The target is a chemotaxis protein from Rhodoblastus acidophilus: MTARPEGETDLASALERAAEALRLTSARLHRVETAISEVMRTSGGASLSHFADLQELDRSAQEVAGLADFIDQLGRRTPGAVMVDVAEAVRPLLLRDLARFLARHPTPAAAPSHAEDDDVFFAQG

The starting binder is a nanobody, numbered sequentially rather than by an antibody convention: EVQLVESGGGLVQAGGSLRLSCAASGRTESIYVMGWFRQAPGKERTFVARIYTRNGRTYYADSVKGRFTISRDNAKNTVYLQMNSLKPEDTAIYYCAALAALDYSDEKEYWGQGTQVTVSS

Here is the predicted structure of the unmutated complex.
Amino acid sequence: MTARPEGETDLASALERAAEALRLTSARLHRVETAISEVMRTSGGASLSHFADLQELDRSAQEVAGLADFIDQLGRRTPGAVMVDVAEAVRPLLLRDLARFLARHPTPAAAPSHAEDDDVFFAQG
Amino acid sequence: EVQLVESGGGLVQAGGSLRLSCAASGRTESIYVMGWFRQAPGKERTFVARIYTRNGRTYYADSVKGRFTISRDNAKNTVYLQMNSLKPEDTAIYYCAALAALDYSDEKEYWGQGTQVTVSS
């Protein structure tokens, strides 16, 4: 029994990366809200229905940030020895940049140079 | 967009202590992880420690647990590596590294130039 499967990482680190992805998503939603508000202001027409839609967008951003905080707390309370197969967990995701972010691999054992994609070096704890 | 500058390396006797610093500048608000790696002569670069800036959680390589402490300065984007009970096998070039993102599709890694730590017996 020599090797752990490729794509395994500790659960706490996986949860922390998921929390960070959610925080980045919340920040994106806030940027979109700001951009839409500016377009509505400069086009001379805000309506109550448009304002209500922007309020729902803001609520969604807050919900995503809250989920990130919750997942972060779960990660802080997760023993470091619990291992999960993140590579399998991200396989069905349609957004491949999200999948790549979530599945950042452990540091390569033998290759210190950054010849191709070396995002994996921060996944190891 | 992010620059990392290490300092604090040097020569120290076995059993001694040394503190490394890494100052980050540029677009530092996007940094969410900073850490230290080291490379001994003739060997590959290996993980030493990292700290998540948002929640402060730290991770250590088994070989340094209990001897090294990573921390950050709340007032600046500076991380430290306090190295105690140093051994000759800790001799290496120590590199600061950071992960930064404004979006998960645009994550970048940054490396400092390295600082030499030499532990004499």

Initially, the binder's CDR2 loop faces a polar patch around target Ser13, Glu16, Glu20 and Asp72. CDR3 meets target Leu98, Phe101 and nearby arginines, while framework residues cover target Phe121 and Phe122. All structures and outcomes here are computed, with no measurement behind them.

## Variant 1

Tyr32Glu replaces a ring that hydrogen-bonds to target Arg17 and touches Glu20 and Phe101; Ser105Val alters a contact with target Asp97. The predicted effect is neutral. Glu32 forms a salt bridge with target Arg17 but lies near Glu20, so attraction and repulsion may cancel. Val105 makes little contact.

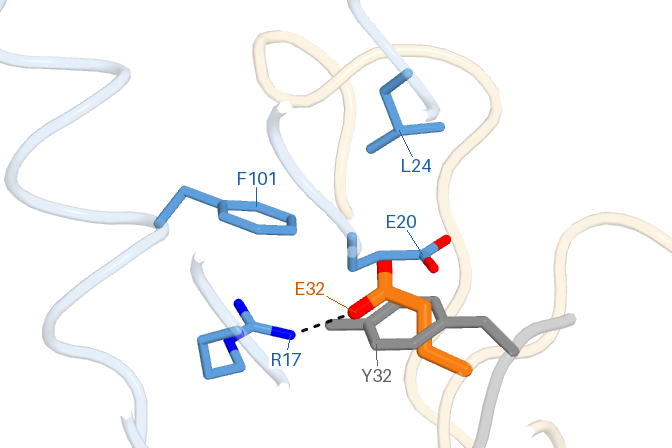
Tyr32Glu, with the old side chain gray, the new one orange, and target Arg17, Glu20 and Phe101 blue. Only one of the repeated predictions is pictured each time, with dashes for its possible hydrogen bonds; the text follows the consensus of the predictions, so the two can differ.

## Variant 2

Arg54Lys alters a salt bridge to target Glu20, Ala97Leu a contact with target Phe121, and Tyr104Trp a ring against target Asp97, Leu98 and Phe101. The calculation disfavors the combination. No reliable binding geometry emerges, so contacts cannot explain why.

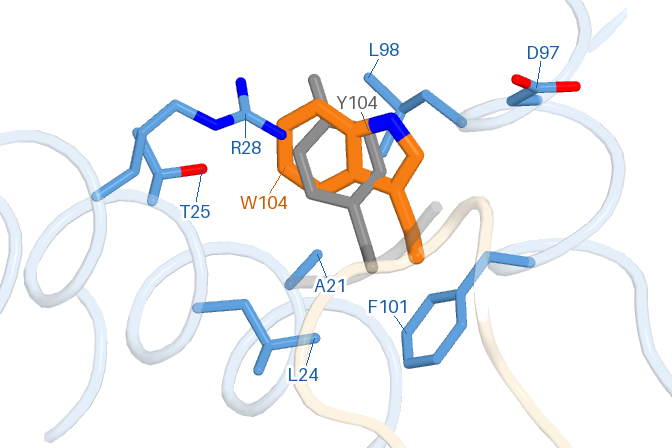
Tyr104Trp among target Leu24, Leu98 and Phe101.

## Variant 3

Arg50Phe replaces a residue that hydrogen-bonds to target Ser13 and touches Phe122, while Glu109Val changes one resting on target Phe121. The modelled interface deteriorates sharply. Placement becomes uncertain, possibly because both charged side chains turn hydrophobic.

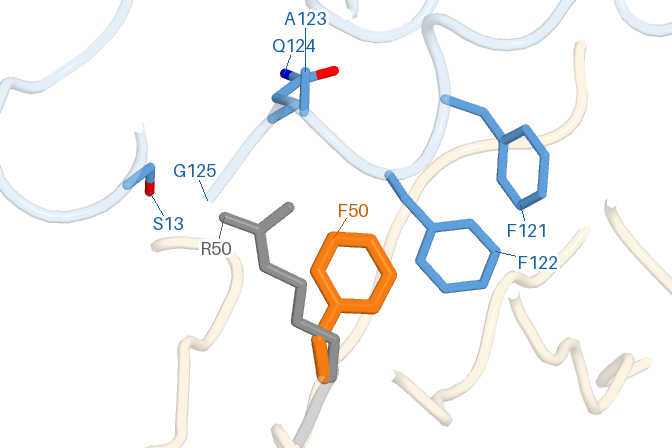
Arg50Phe overlaid on the incumbent's pose, near target Ser13 and Phe122.

## Variant 4

Tyr59His changes a hydrogen-bond partner of target Ser13, Ala101Trp enlarges a residue grazing target Leu24, and Tyr104Gln removes the ring beside target Leu98 and Phe101. The predicted effect is strongly negative. The complex is poorly defined; lost aromatic packing or crowding could contribute.

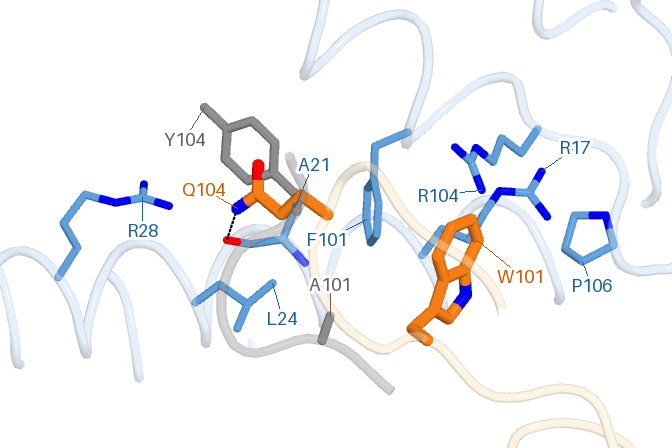
Tyr104Gln and Ala101Trp near target Ala21, Leu24 and Phe101.

## Variant 5

Tyr32Pro and Arg50Lys replace hydrogen-bond partners of target Arg17 and Ser13, respectively; Ala98Lys lengthens a residue just reaching target Phe122. Together they are predicted to impair binding greatly. The binder has no dependable orientation, and proline may distort CDR1.

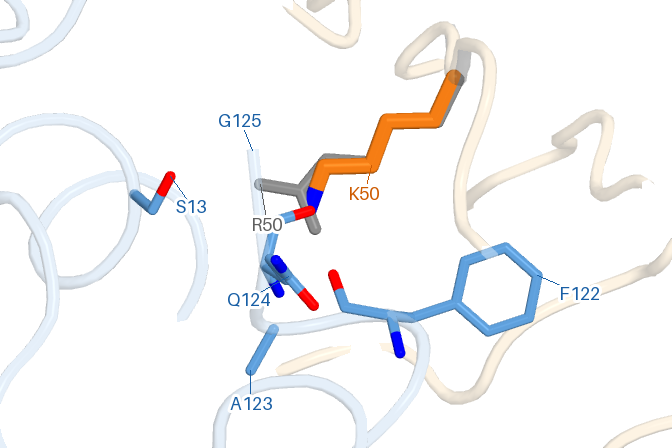
Arg50Lys overlaid on the incumbent's pose, near target Ser13 and Phe122.

## Variant 6

Val33Pro, Arg54Lys and Tyr104Pro change residues contacting target Phe122, Glu20 and the Leu98 patch, respectively. The modelled interface deteriorates. New contacts cannot be assigned, although two prolines might restrict the loops unfavorably.

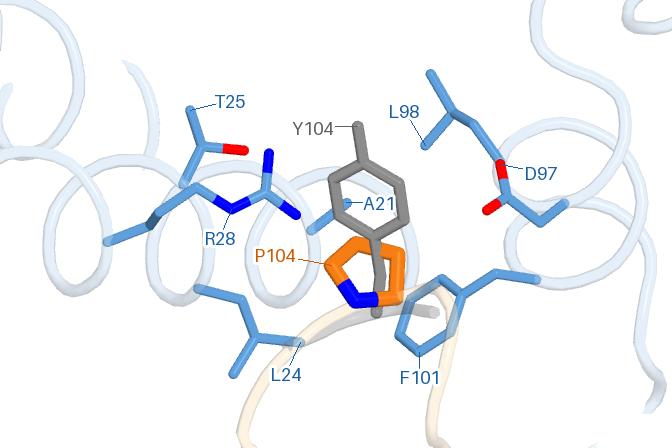
Tyr104Pro among target Leu24, Leu98 and Phe101.

## Variant 7

Val33Gly removes a side chain touching target Phe122, Asn55Ser shortens a hydrogen-bond partner of target Asp72, and Tyr104Phe trims the ring beside target Leu98. Predicted binding is essentially unchanged, and the starting design remains the incumbent.

Ser55 hydrogen-bonds to target Glu16, and Phe104 adds contacts with target Ala21 and Leu24. These gains may be offset as Gly33 disengages and binder Arg50 loses its bond to target Ser13.

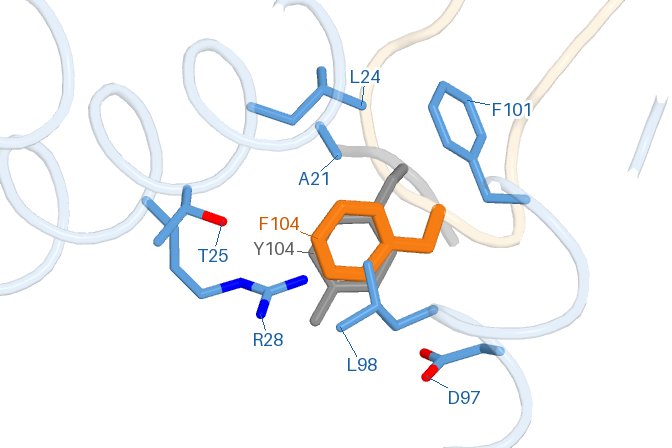
Tyr104Phe among target Ala21, Leu24, Leu98 and Phe101.

## Variant 8

Arg54Gln removes the charge paired with target Glu20. Arg57Thr shortens a residue reaching target Ala12, Glu16 and the Gly75 backbone, and Leu102Tyr enlarges one skimming target Leu24 and Arg31. The predicted effect is negative. Docking is uncertain, perhaps because CDR2 loses positive charge opposite an acidic surface.

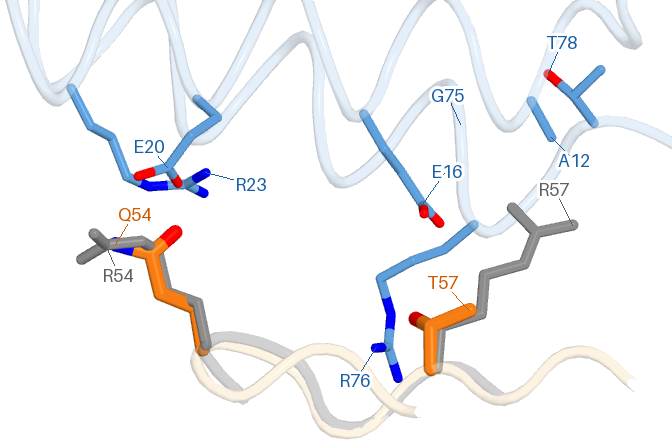
Arg57Thr and Arg54Gln overlaid on the incumbent's pose, near target Glu16, Glu20 and Gly75.

## Variant 9

Val33Ile, Tyr52Asn and Asn55Ser replace residues contacting target Phe122, Glu16 and Asp72, respectively. The calculation strongly favors this variant, which becomes the incumbent.

The binder shifts, placing Ile33 against target Pro106. Asn52 hydrogen-bonds to target Glu16, while Ser55 keeps the backbone bond to target Arg76. Binder Arg50 and Arg57 gain salt bridges to target Glu16 and Asp10, respectively. A small amide plausibly suits this acidic patch better than a bulky ring, but no replacement is tested alone.

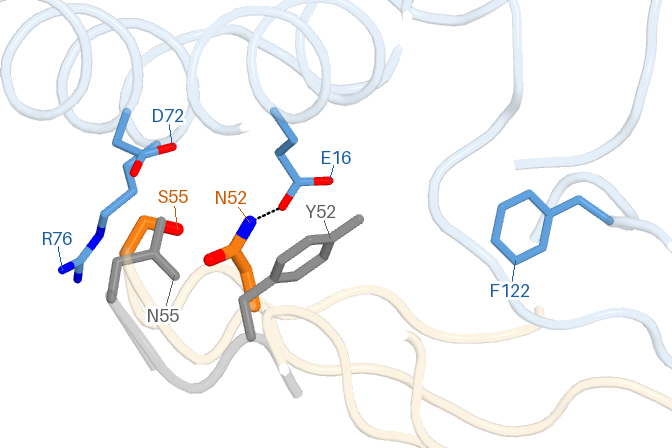
Asn55Ser and Tyr52Asn near target Glu16, Asp72 and Arg76.

## Variant 10

Asn52Tyr reverts a hydrogen-bond partner of target Glu16, and Arg57Asn replaces a residue salt-bridged to target Asp10 and Glu16. The modelled interface deteriorates markedly. In a shifted pose, Asn57 hydrogen-bonds to target Glu16, but Tyr52 merely touches it and binder Arg50 loses its bridge there. Weaker charge pairing is a likely cause.

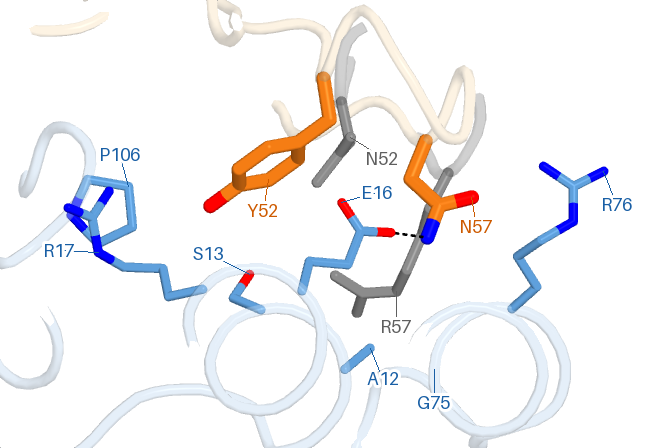
Arg57Asn and Asn52Tyr near target Ala12, Ser13 and Glu16.

## Variant 11

Ile33Val shortens a residue against target Pro106. Tyr104Phe removes the hydroxyl from a residue that hydrogen-bonds to target Thr25 and lies among Ala21, Leu24, Asp97, Leu98 and Phe101. The pair is predicted to improve binding and is carried forward.

Both residues keep their packing, and binder Phe104 gains a backbone hydrogen bond to target Arg104. As the pose shifts, binder Arg57 trades its salt bridges for bonds to the target backbone at Gly75, Arg76 and Thr78. Phenylalanine may suit its largely hydrophobic surroundings, though Variant 7 contains it without net gain.

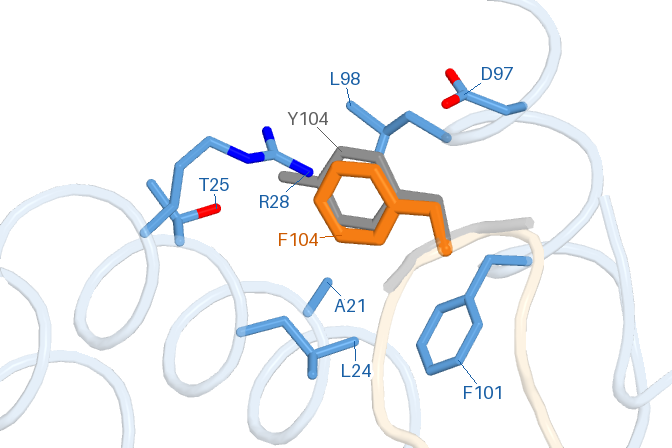
Tyr104Phe among target Leu24, Thr25, Leu98 and Phe101.

## Variant 12

Arg54Lys alters the bridge to target Glu20, Tyr59Phe changes a hydrogen-bond partner of target Ser13 and Glu16, and Ala97Asp charges a residue against target Pro108. The predicted effect is strongly negative. Lys54 keeps the bridge, but the binder shifts and Phe59 and Asp97 disengage. The missing hydroxyl and a charge facing proline are plausible causes.

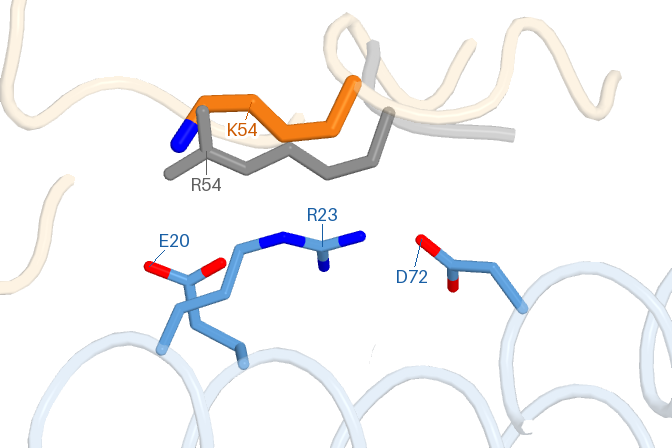
Arg54Lys near target Glu20, Arg23 and Asp72.

## Variant 13

Arg54Phe removes the charge facing target Glu20, Ser105Ala changes a marginal contact with target Asp97, and Asp106Arg reverses a charge lacking a stable partner. The calculation heavily disfavors them. The binder adopts a different pose, with Phe54 on target Arg23 and Leu24 and the Ala105 backbone bonded to target Asp97. Losing the salt bridge may encourage this rearrangement.

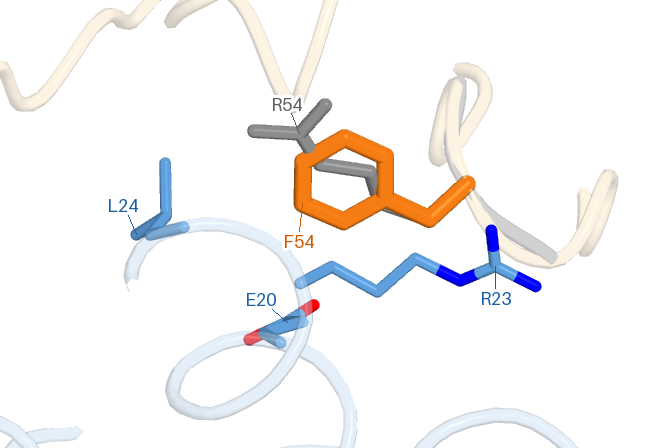
Arg54Phe near target Glu20, Arg23 and Leu24, with the incumbent overlaid on the new pose.

## Variant 14

Arg50Leu replaces a residue bonded to target Ser13, Glu16, Pro106 and Thr107. Asp106Phe changes an unengaged position, and Glu107Leu removes the charge bridging target Arg17 and Arg104. These are predicted to impair binding severely. No convincing arrangement appears, probably reflecting the loss of two polar networks.

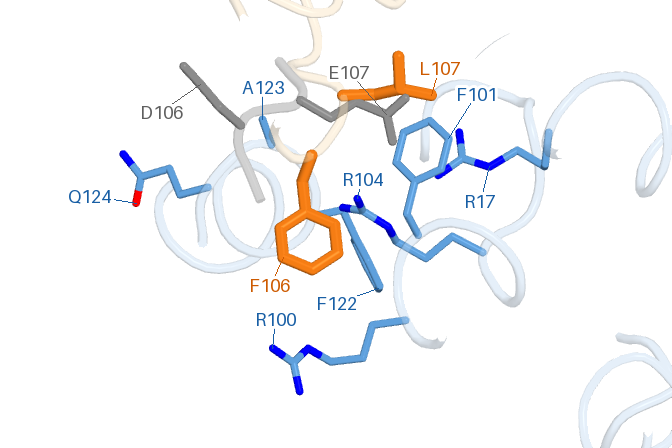
Glu107Leu and Asp106Phe overlaid on the incumbent's pose, near target Arg17, Phe101 and Arg104.

## Variant 15

Asn52Lys replaces the amide bonded to target Glu16, and Leu102Lys charges a residue brushing target Leu24. The modelled interface deteriorates greatly. Its geometry is unresolved; despite its complementary charge, Lys52 may fit poorly where binder Arg50 already engages the same glutamate.

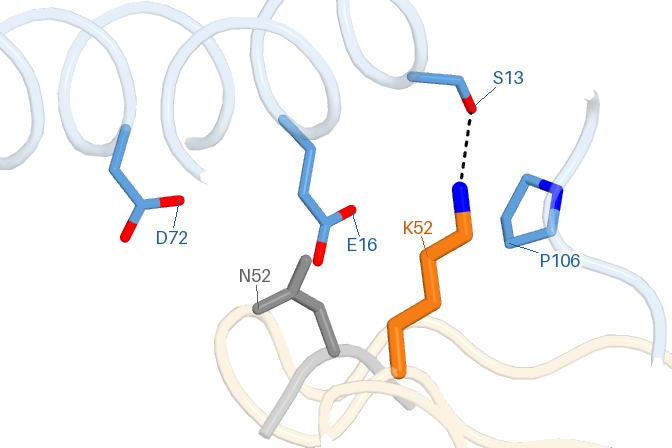
Asn52Lys near target Ser13, Glu16 and Asp72.

## Variant 16

Arg54Gly deletes the side chain paired with target Glu20, and Ala98Val enlarges a residue scarcely touching target Pro108. This variant is strongly disfavored by the calculation. The binder cannot be placed reliably; the lost bridge, added flexibility or crowding could each contribute.

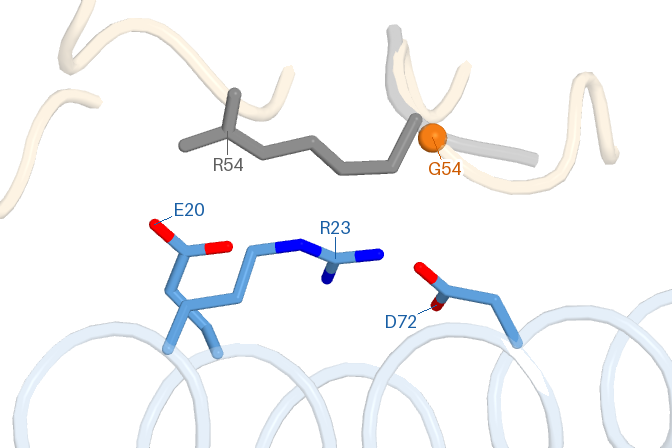
Arg54Gly overlaid on the incumbent's pose, near target Glu20 and Arg23.

## Final design and target preferences

Variant 11 is the best design overall: EVQLVESGGGLVQAGGSLRLSCAASGRTESIYVMGWFRQAPGKERTFVARINTRSGRTYYADSVKGRFTISRDNAKNTVYLQMNSLKPEDTAIYYCAALAALDFSDEKEYWGQGTQVTVSS

It carries Tyr52Asn, Asn55Ser and Tyr104Phe, with position 33 restored to valine. The calculation strongly favors it over the start, and its predicted interface is moderately confident.

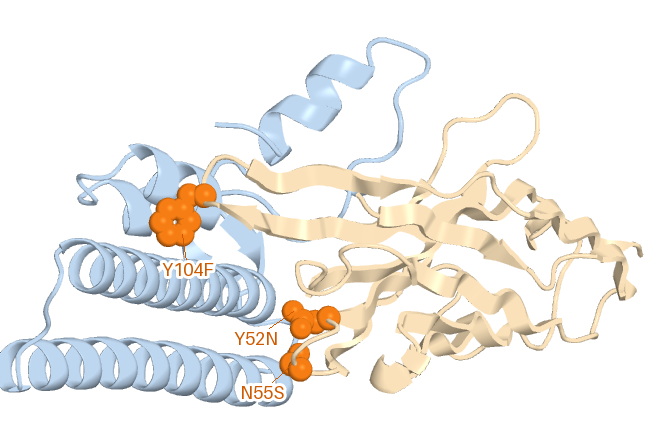
The final complex, with the target pale blue, the binder pale orange and side chains differing from the start as orange spheres.

Opposite the target's acidic helix, the predictions favor hydrogen-bond donors and well-placed positive charge. Binder Arg50, a compact Asn52 and hydroxyl-bearing Tyr59 converge on target Glu16, while binder Arg54 pairs with target Glu20. Binder Ser55 and Arg57 engage the region around target Arg76.

In CDR3, they favor phenylalanine at 104 against target Ala21, Leu24, Leu98 and Phe101, with acidic residues at 103 and 107 facing target arginines. Nonpolar binder Val33, Phe37, Ala97 and Trp111 cover the target loop from Pro106 to Ala110.

The predictions argue against removing the CDR2 arginines or binder Glu107, introducing loop prolines, or adding charge at binder positions 52 and 97. Because every variant combines replacements, these individual preferences remain inferences.